Engineer: Which surface of the target does this binder cover?

Analyst: It covers the N-terminal strands, a nearby helix and adjoining loops on the C-type lectin domain of mouse natural killer cell antigen CD94.

Engineer: The target sequence is: HQCNCYFISKEEKSWKRSRDFCASQNSSLLQPQSRNELSFMNFSQTFFWIGMHYSEKRNAWLWEDGTVPSKDLFPEFSVIRPEHCIVYSPSKSVSAESCENKNRYICK

The starting 82-residue minibinder is: MDEFEELEEFFKNSEKYQSYGDFKFAFMKSEDGKPALLAFFRKGGDIFLYIFSGFSEEEARRLLKNPRRLYRVILRLRRRRR

Here is the predicted structure of the unmutated complex.
Amino acid sequence: HQCNCYFISKEEKSWKRSRDFCASQNSSLLQPQSRNELSFMNFSQTFFWIGMHYSEKRNAWLWEDGTVPSKDLFPEFSVIRPEHCIVYSPSKSVSAESCENKNRYICK
Amino acid sequence: MDEFEELEEFFKNSEKYQSYGDFKFAFMKSEDGKPALLAFFRKGGDIFLYIFSGFSEEEARRLLKNPRRLYRVILRLRRRRR
Repeated sequence: HQCNCYFISKEEKSWKRSRDFCASQNSSLLQPQSRNELSFMNFSQTFFWIGMHYSEKRNAWLWEDGTVPSKDLFPEFSVIRPEHCIVYSPSKSVSAESCENKNRYICK
Repeated sequence: MDEFEELEEFFKNSEKYQSYGDFKFAFMKSEDGKPALLAFFRKGGDIFLYIFSGFSEEEARRLLKNPRRLYRVILRLRRRRR
């Protein structure tokens, strides 16, 4: 038996502060693993920080664990966007915006 | 509309939905037909969502008939998260 536990914040934080908060709770910003997981999240039009950012060192969009996003779940992000992070809306899709913007976030 | 109310509304359309204590419980099938039990509640405006998988459909029905067992599992999981 498996349990996935999610925290969906009321408070808005920058991407970095959201990441740090999740880590303080022994969790991390959401890194969706499947379309099934995303389907359970399809309840809001609000955007939430997830665990993807543009790495200037790697010149690539990366999850926090250093892996490249799956093309099946997240279509290609070919635009270089320094200082940008990914927000996810369960009912819409993903978008890139400044990591300094304050958004709600999801820890897993 | 409050995100908790949106979450509640989303799962009210699931096959089975009920309340126990401050939790809402739902049974859903994933896109590939596998059963999942969902539990969620709100504390201080934040939403905590638990998705349980790896059950047979029969097991899931038994657990929904005795939500106190699911509630106790969730309480144990909450102690592990600070």

How do they meet?

Analyst: The binder's fourth strand pairs with the target's backbone from Gln2 to Ile8. Its sheet covers target Phe40, and its first helix lies against target Phe43. Every structure here, and every gain, loss or lack of change, is computed rather than measured. Each mutant is built on and compared with the baseline, the best design so far.

Engineer: Could E31I+R81Y cost the binder some of its grip?

Analyst: No, the predicted grip stays about as before. Binder Ile31 keeps the backbone hydrogen bond to target Asn36 and adds packing against Arg35 and Ser39. Binder Tyr81 trades arginine's hold on target Cys5 for contact with Phe7 and Gln25. Neither edit is kept.

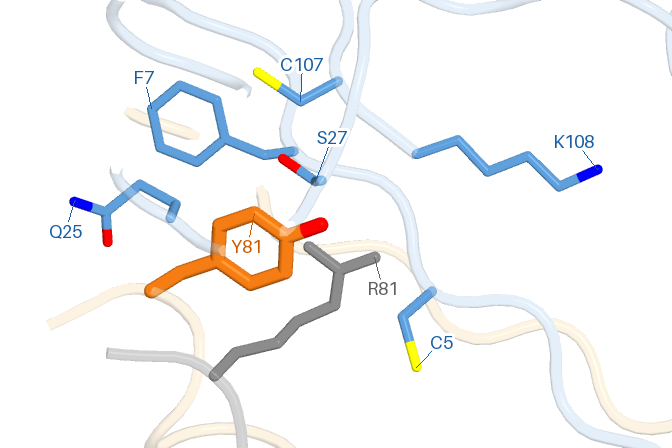
R81Y, with the old binder laid onto the new pose, shows the old side chain in gray, the new in orange and target residues including Cys5, Phe7 and Gln25 in blue. In every panel, a dashed line is a polar contact in that particular model; the text counts only contacts that most of the models share.

Engineer: Is the L7V+F10H+D46E mutant worth pursuing?

Analyst: No, it is predicted to bind worse. Binder Val7 and His10 still meet target Phe43, and binder Glu46 gains packing, but binder Glu3 loses its hydrogen bond to target Thr46. A less hydrophobic helix face may cover Phe43 less well, though no edit is isolated.

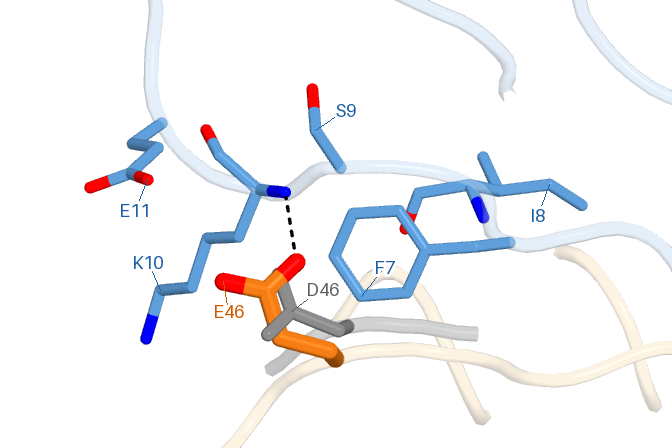
D46E is shown with target residues Phe7 through Glu11.

Engineer: Can M28R+Y50F+I51V be regarded as beneficial?

Analyst: No, it is computed to be inconsequential. Binder Arg28 only grazes target Phe40, where methionine rests in the baseline. On the pairing strand, binder Phe50 and Val51 preserve the old contacts, which may explain the tolerance.

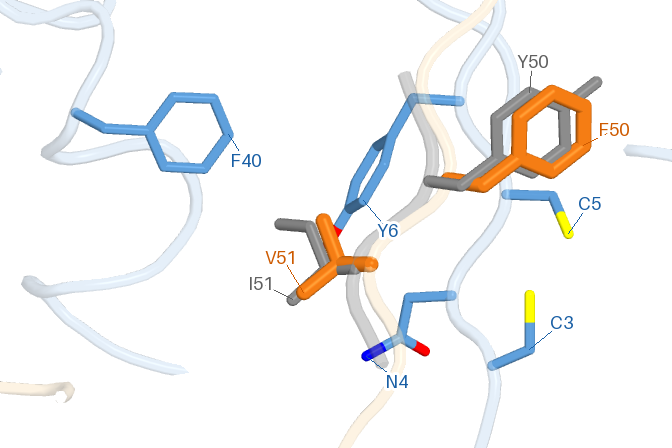
I51V and Y50F are shown with target Cys3 through Tyr6 and Phe40.

Engineer: How does E6D+E59D change affinity?

Analyst: It probably leaves predicted affinity unchanged. Both binder glutamates merely brush the target, so shortening them presumably sacrifices little.

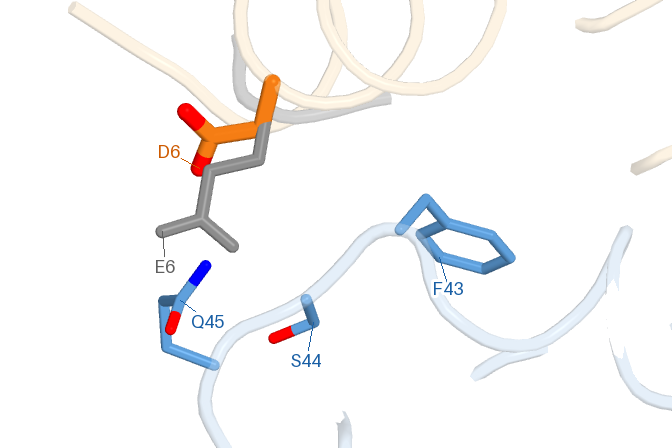
E6D is shown with target Phe43, Ser44 and Gln45.

Engineer: How does binding shift, if at all, with L49Q+F52L?

Analyst: It shifts downward in the prediction. Binder Leu52 still touches target Cys3. Binder Gln49 keeps its backbone pairing with target Tyr6 and exchanges Met41 for Ile8 and Phe40. Burying a polar amide among those hydrophobic groups is a plausible cost.

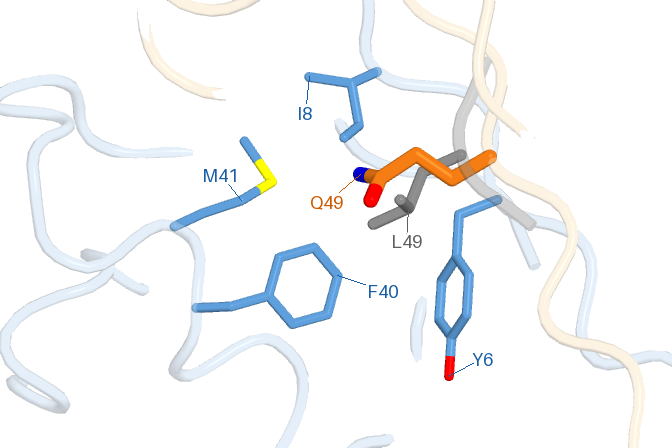
L49Q is shown with target Tyr6, Ile8, Phe40 and Met41.

Engineer: Could D46N+F55Y loosen the grip?

Analyst: No, the modelled grip tightens, and this becomes the baseline. The contacts don't explain why: binder Asn46 still meets target Phe7 and the Lys10 backbone, and binder Tyr55, in a loop, still lies against target His1. Either removing a charge or adding a hydroxyl could matter.

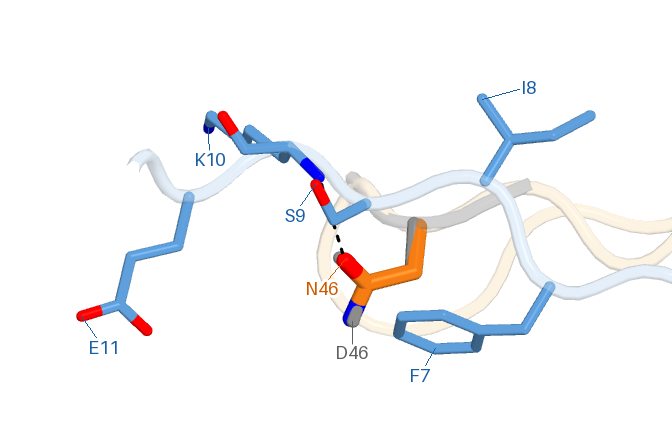
D46N is shown with target residues Phe7 through Glu11.

Engineer: Is E3L+Y50F+L77I worth pursuing for binding?

Analyst: Yes, it is predicted to bind better, and all three edits join the baseline. Binder Glu3 has a salt bridge to target Arg104 and a hydrogen bond to Ser44; leucine instead nestles against target Phe43 and Phe48. Binder Glu6 takes over the Ser44 bond. Binder Phe50 stays on target Cys3 and Cys5, which binder Ile77 only skims. Better hydrophobic cover of the aromatic patch may help, but the credit belongs to the set.

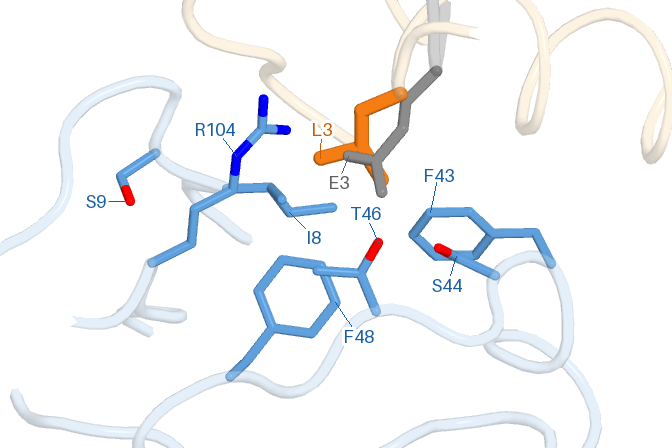
E3L is shown with target residues including Phe43, Ser44, Phe48 and Arg104.

Engineer: Does F10E+K34E+L38H benefit engagement of the target?

Analyst: No, it is expected to be detrimental. Binder Phe10 spans target Phe40, Asn42 and Phe43, whereas glutamate reaches only Phe43. Binder His38 puts a more polar group against target Phe40, and binder Glu34 makes no lasting contact. This aromatic patch probably disfavors polar partners.

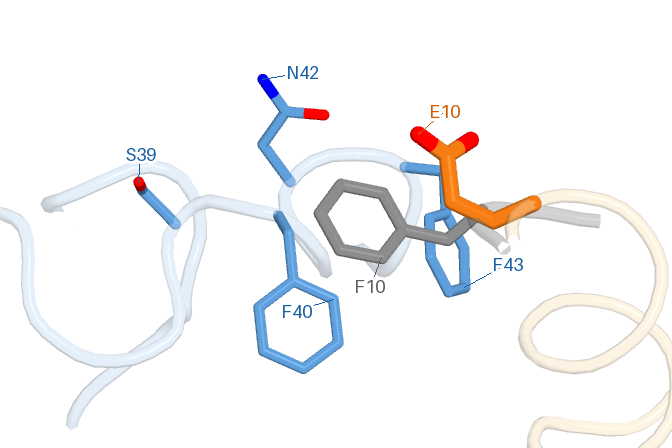
F10E is shown with target Ser39, Phe40, Asn42 and Phe43.

Engineer: What does S14Y+I51V do to affinity?

Analyst: It probably lowers it, going by the prediction. Binder position 14 has no stable target contact either way, and Val51 retains isoleucine's partners. Binder Leu49 slips off target Ile8, but the contacts offer no clear cause.

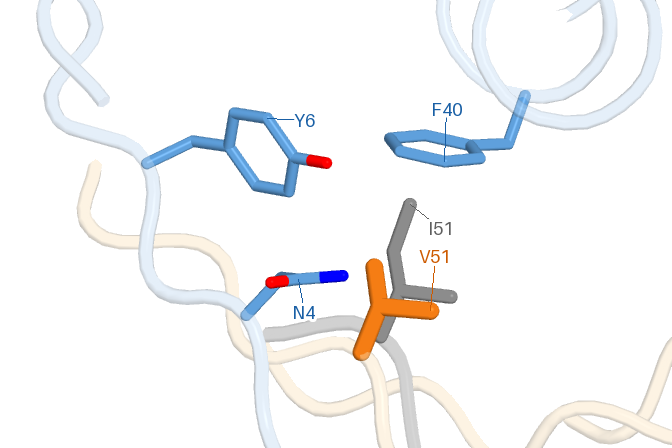
I51V is shown with target Asn4, Tyr6 and Phe40.

Engineer: Can you tell me whether binding shifts with M28R+I51V?

Analyst: Computed binding doesn't appreciably shift. Binder Arg28 largely lets go of target Phe40, while binder Val51 holds its contacts. With valine tolerated again, the preceding loss may stem from S14Y or that particular combination.

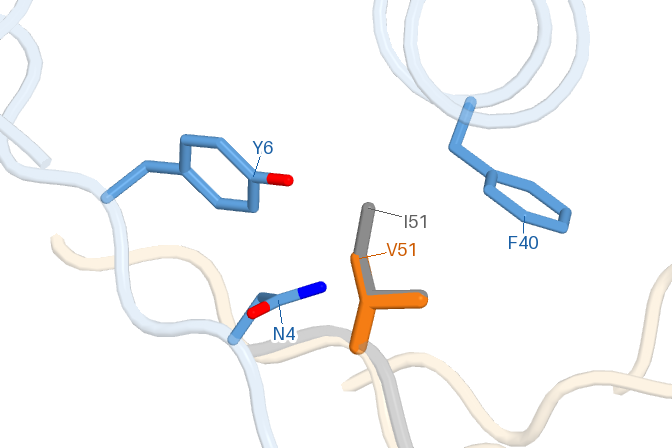
I51V appears beside target Asn4, Tyr6 and Phe40.

Engineer: Could N46H+L49V+E59D cost some grip?

Analyst: Yes, the predicted grip loosens. Binder His46 adds packing against target Lys10, but binder Val49 swaps target Ile8 for Phe40, and binder Asp59 loses a faint touch on target His1. Binder Phe10 and Ser30 also leave target Phe40. Valine may be too short to fill leucine's space, though the other edits could contribute.

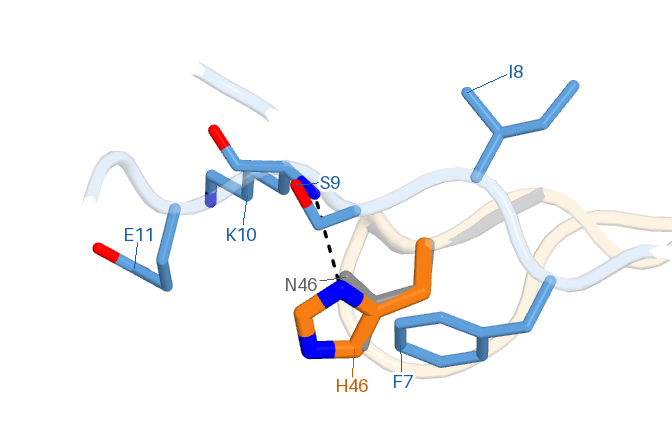
N46H is shown with target residues Phe7 through Glu11.

Engineer: Is the E9R+M28R mutant worth pursuing?

Analyst: Not for binding, which is modelled as about unchanged. Binder position 9 stays clear of the target. Binder Arg28 here leans on target Phe40, perhaps using its aliphatic stem much as methionine does.

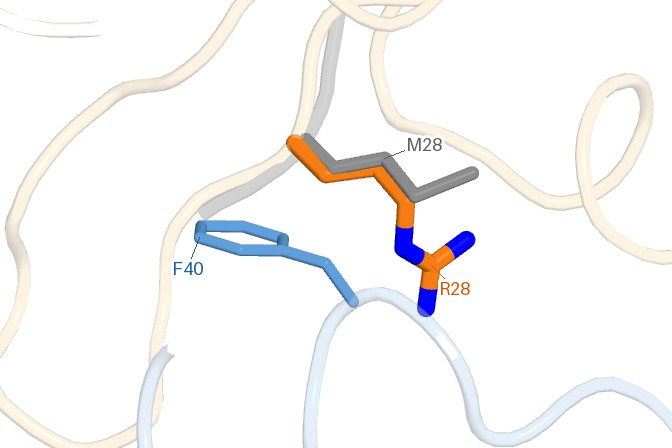
M28R is shown with target Phe40.

Engineer: Can F52L+Y55F be considered beneficial?

Analyst: No, its predicted effect is negligible. Binder Leu52 and Phe55 keep the contacts with target Cys3 and His1, respectively. That hints that D46N drives the earlier gain and L49Q the loss with L49Q+F52L, although neither is isolated.

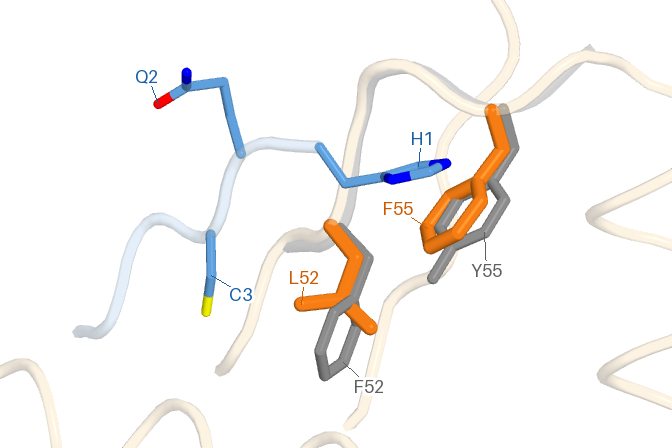
F52L and Y55F are shown with target His1, Gln2 and Cys3.

Engineer: How does E6Y+F10Y change affinity?

Analyst: It probably lowers the expected affinity. Neither binder tyrosine settles on the target, so position 6's hydrogen bond to target Ser44 disappears, along with position 10's packing against target Phe40, Asn42 and Phe43. The added bulk may keep the first helix from seating.

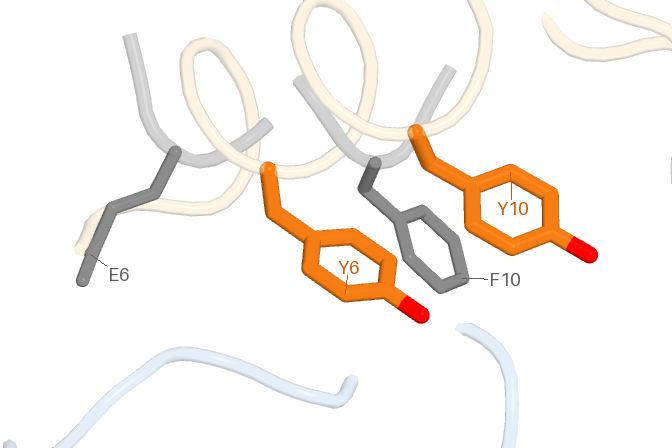
E6Y and F10Y are shown with the old binder laid onto the new pose and no target residue close enough to draw.

Engineer: Which way, if any, does binding shift with F10V+M28P+D32M?

Analyst: It is computed to shift downward. Binder Val10 retains only target Phe43, binder Pro28 leaves target Phe40, and binder Met32 gives up aspartate's hydrogen bond to target Asn36. Proline may also distort the binder's second strand. Any of these could contribute.

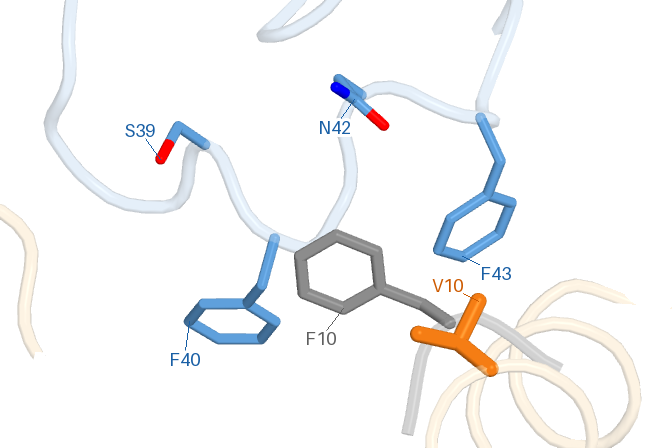
F10V is shown with target Ser39, Phe40, Asn42 and Phe43.

Engineer: Could K29L+F48H+R80E weaken the grip?

Analyst: No, the modelled grip stays much the same. Binder His48 lies against target Phe7 as phenylalanine does, suggesting that either ring serves. Binder positions 29 and 80 have little or no target contact before or after.

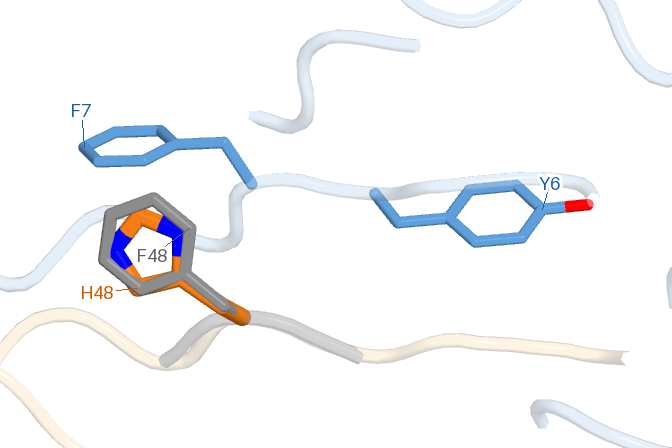
F48H is shown with target Tyr6 and Phe7.

Engineer: Which design comes out best overall?

Analyst: The one carrying E3L+D46N+Y50F+F55Y+L77I. It is predicted to bind far better than the start, with a confidently modelled interface.

Its sequence is: MDLFEELEEFFKNSEKYQSYGDFKFAFMKSEDGKPALLAFFRKGGNIFLFIFSGYSEEEARRLLKNPRRLYRVILRIRRRRR

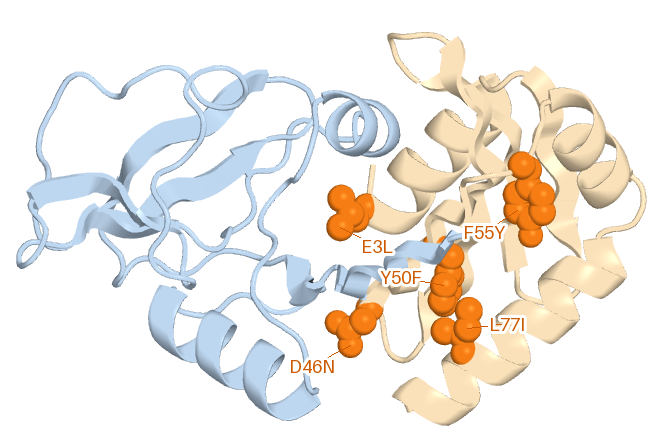
The whole final complex has the target in pale blue, the binder in pale orange and the side chains that differ from the start as orange spheres.

Engineer: What does this target want from a binder?

Analyst: The predictions favor a strand that pairs with the target's backbone through binder Ile47, Leu49, Ile51 and Ser53, with leucine preferred at 49 and neutral asparagine plausibly helping at 46. They also favor hydrophobic cover for target Phe40, Phe43 and Phe48, supplied by binder Leu3, Leu7 and Phe10 from the helix and Met28, Ala36 and Leu38 from the sheet. Around that patch, binder Glu6 hydrogen-bonds to target Ser44, and binder Ser30 and Asp32 to target Asn36.

The binder appears to tolerate arginine at 28, histidine at 48 and leucine at 52. The changes to avoid are replacing binder Phe10, even with tyrosine, and making Leu49 polar or shorter. Every such mutant is predicted to bind worse, though each carries other edits too.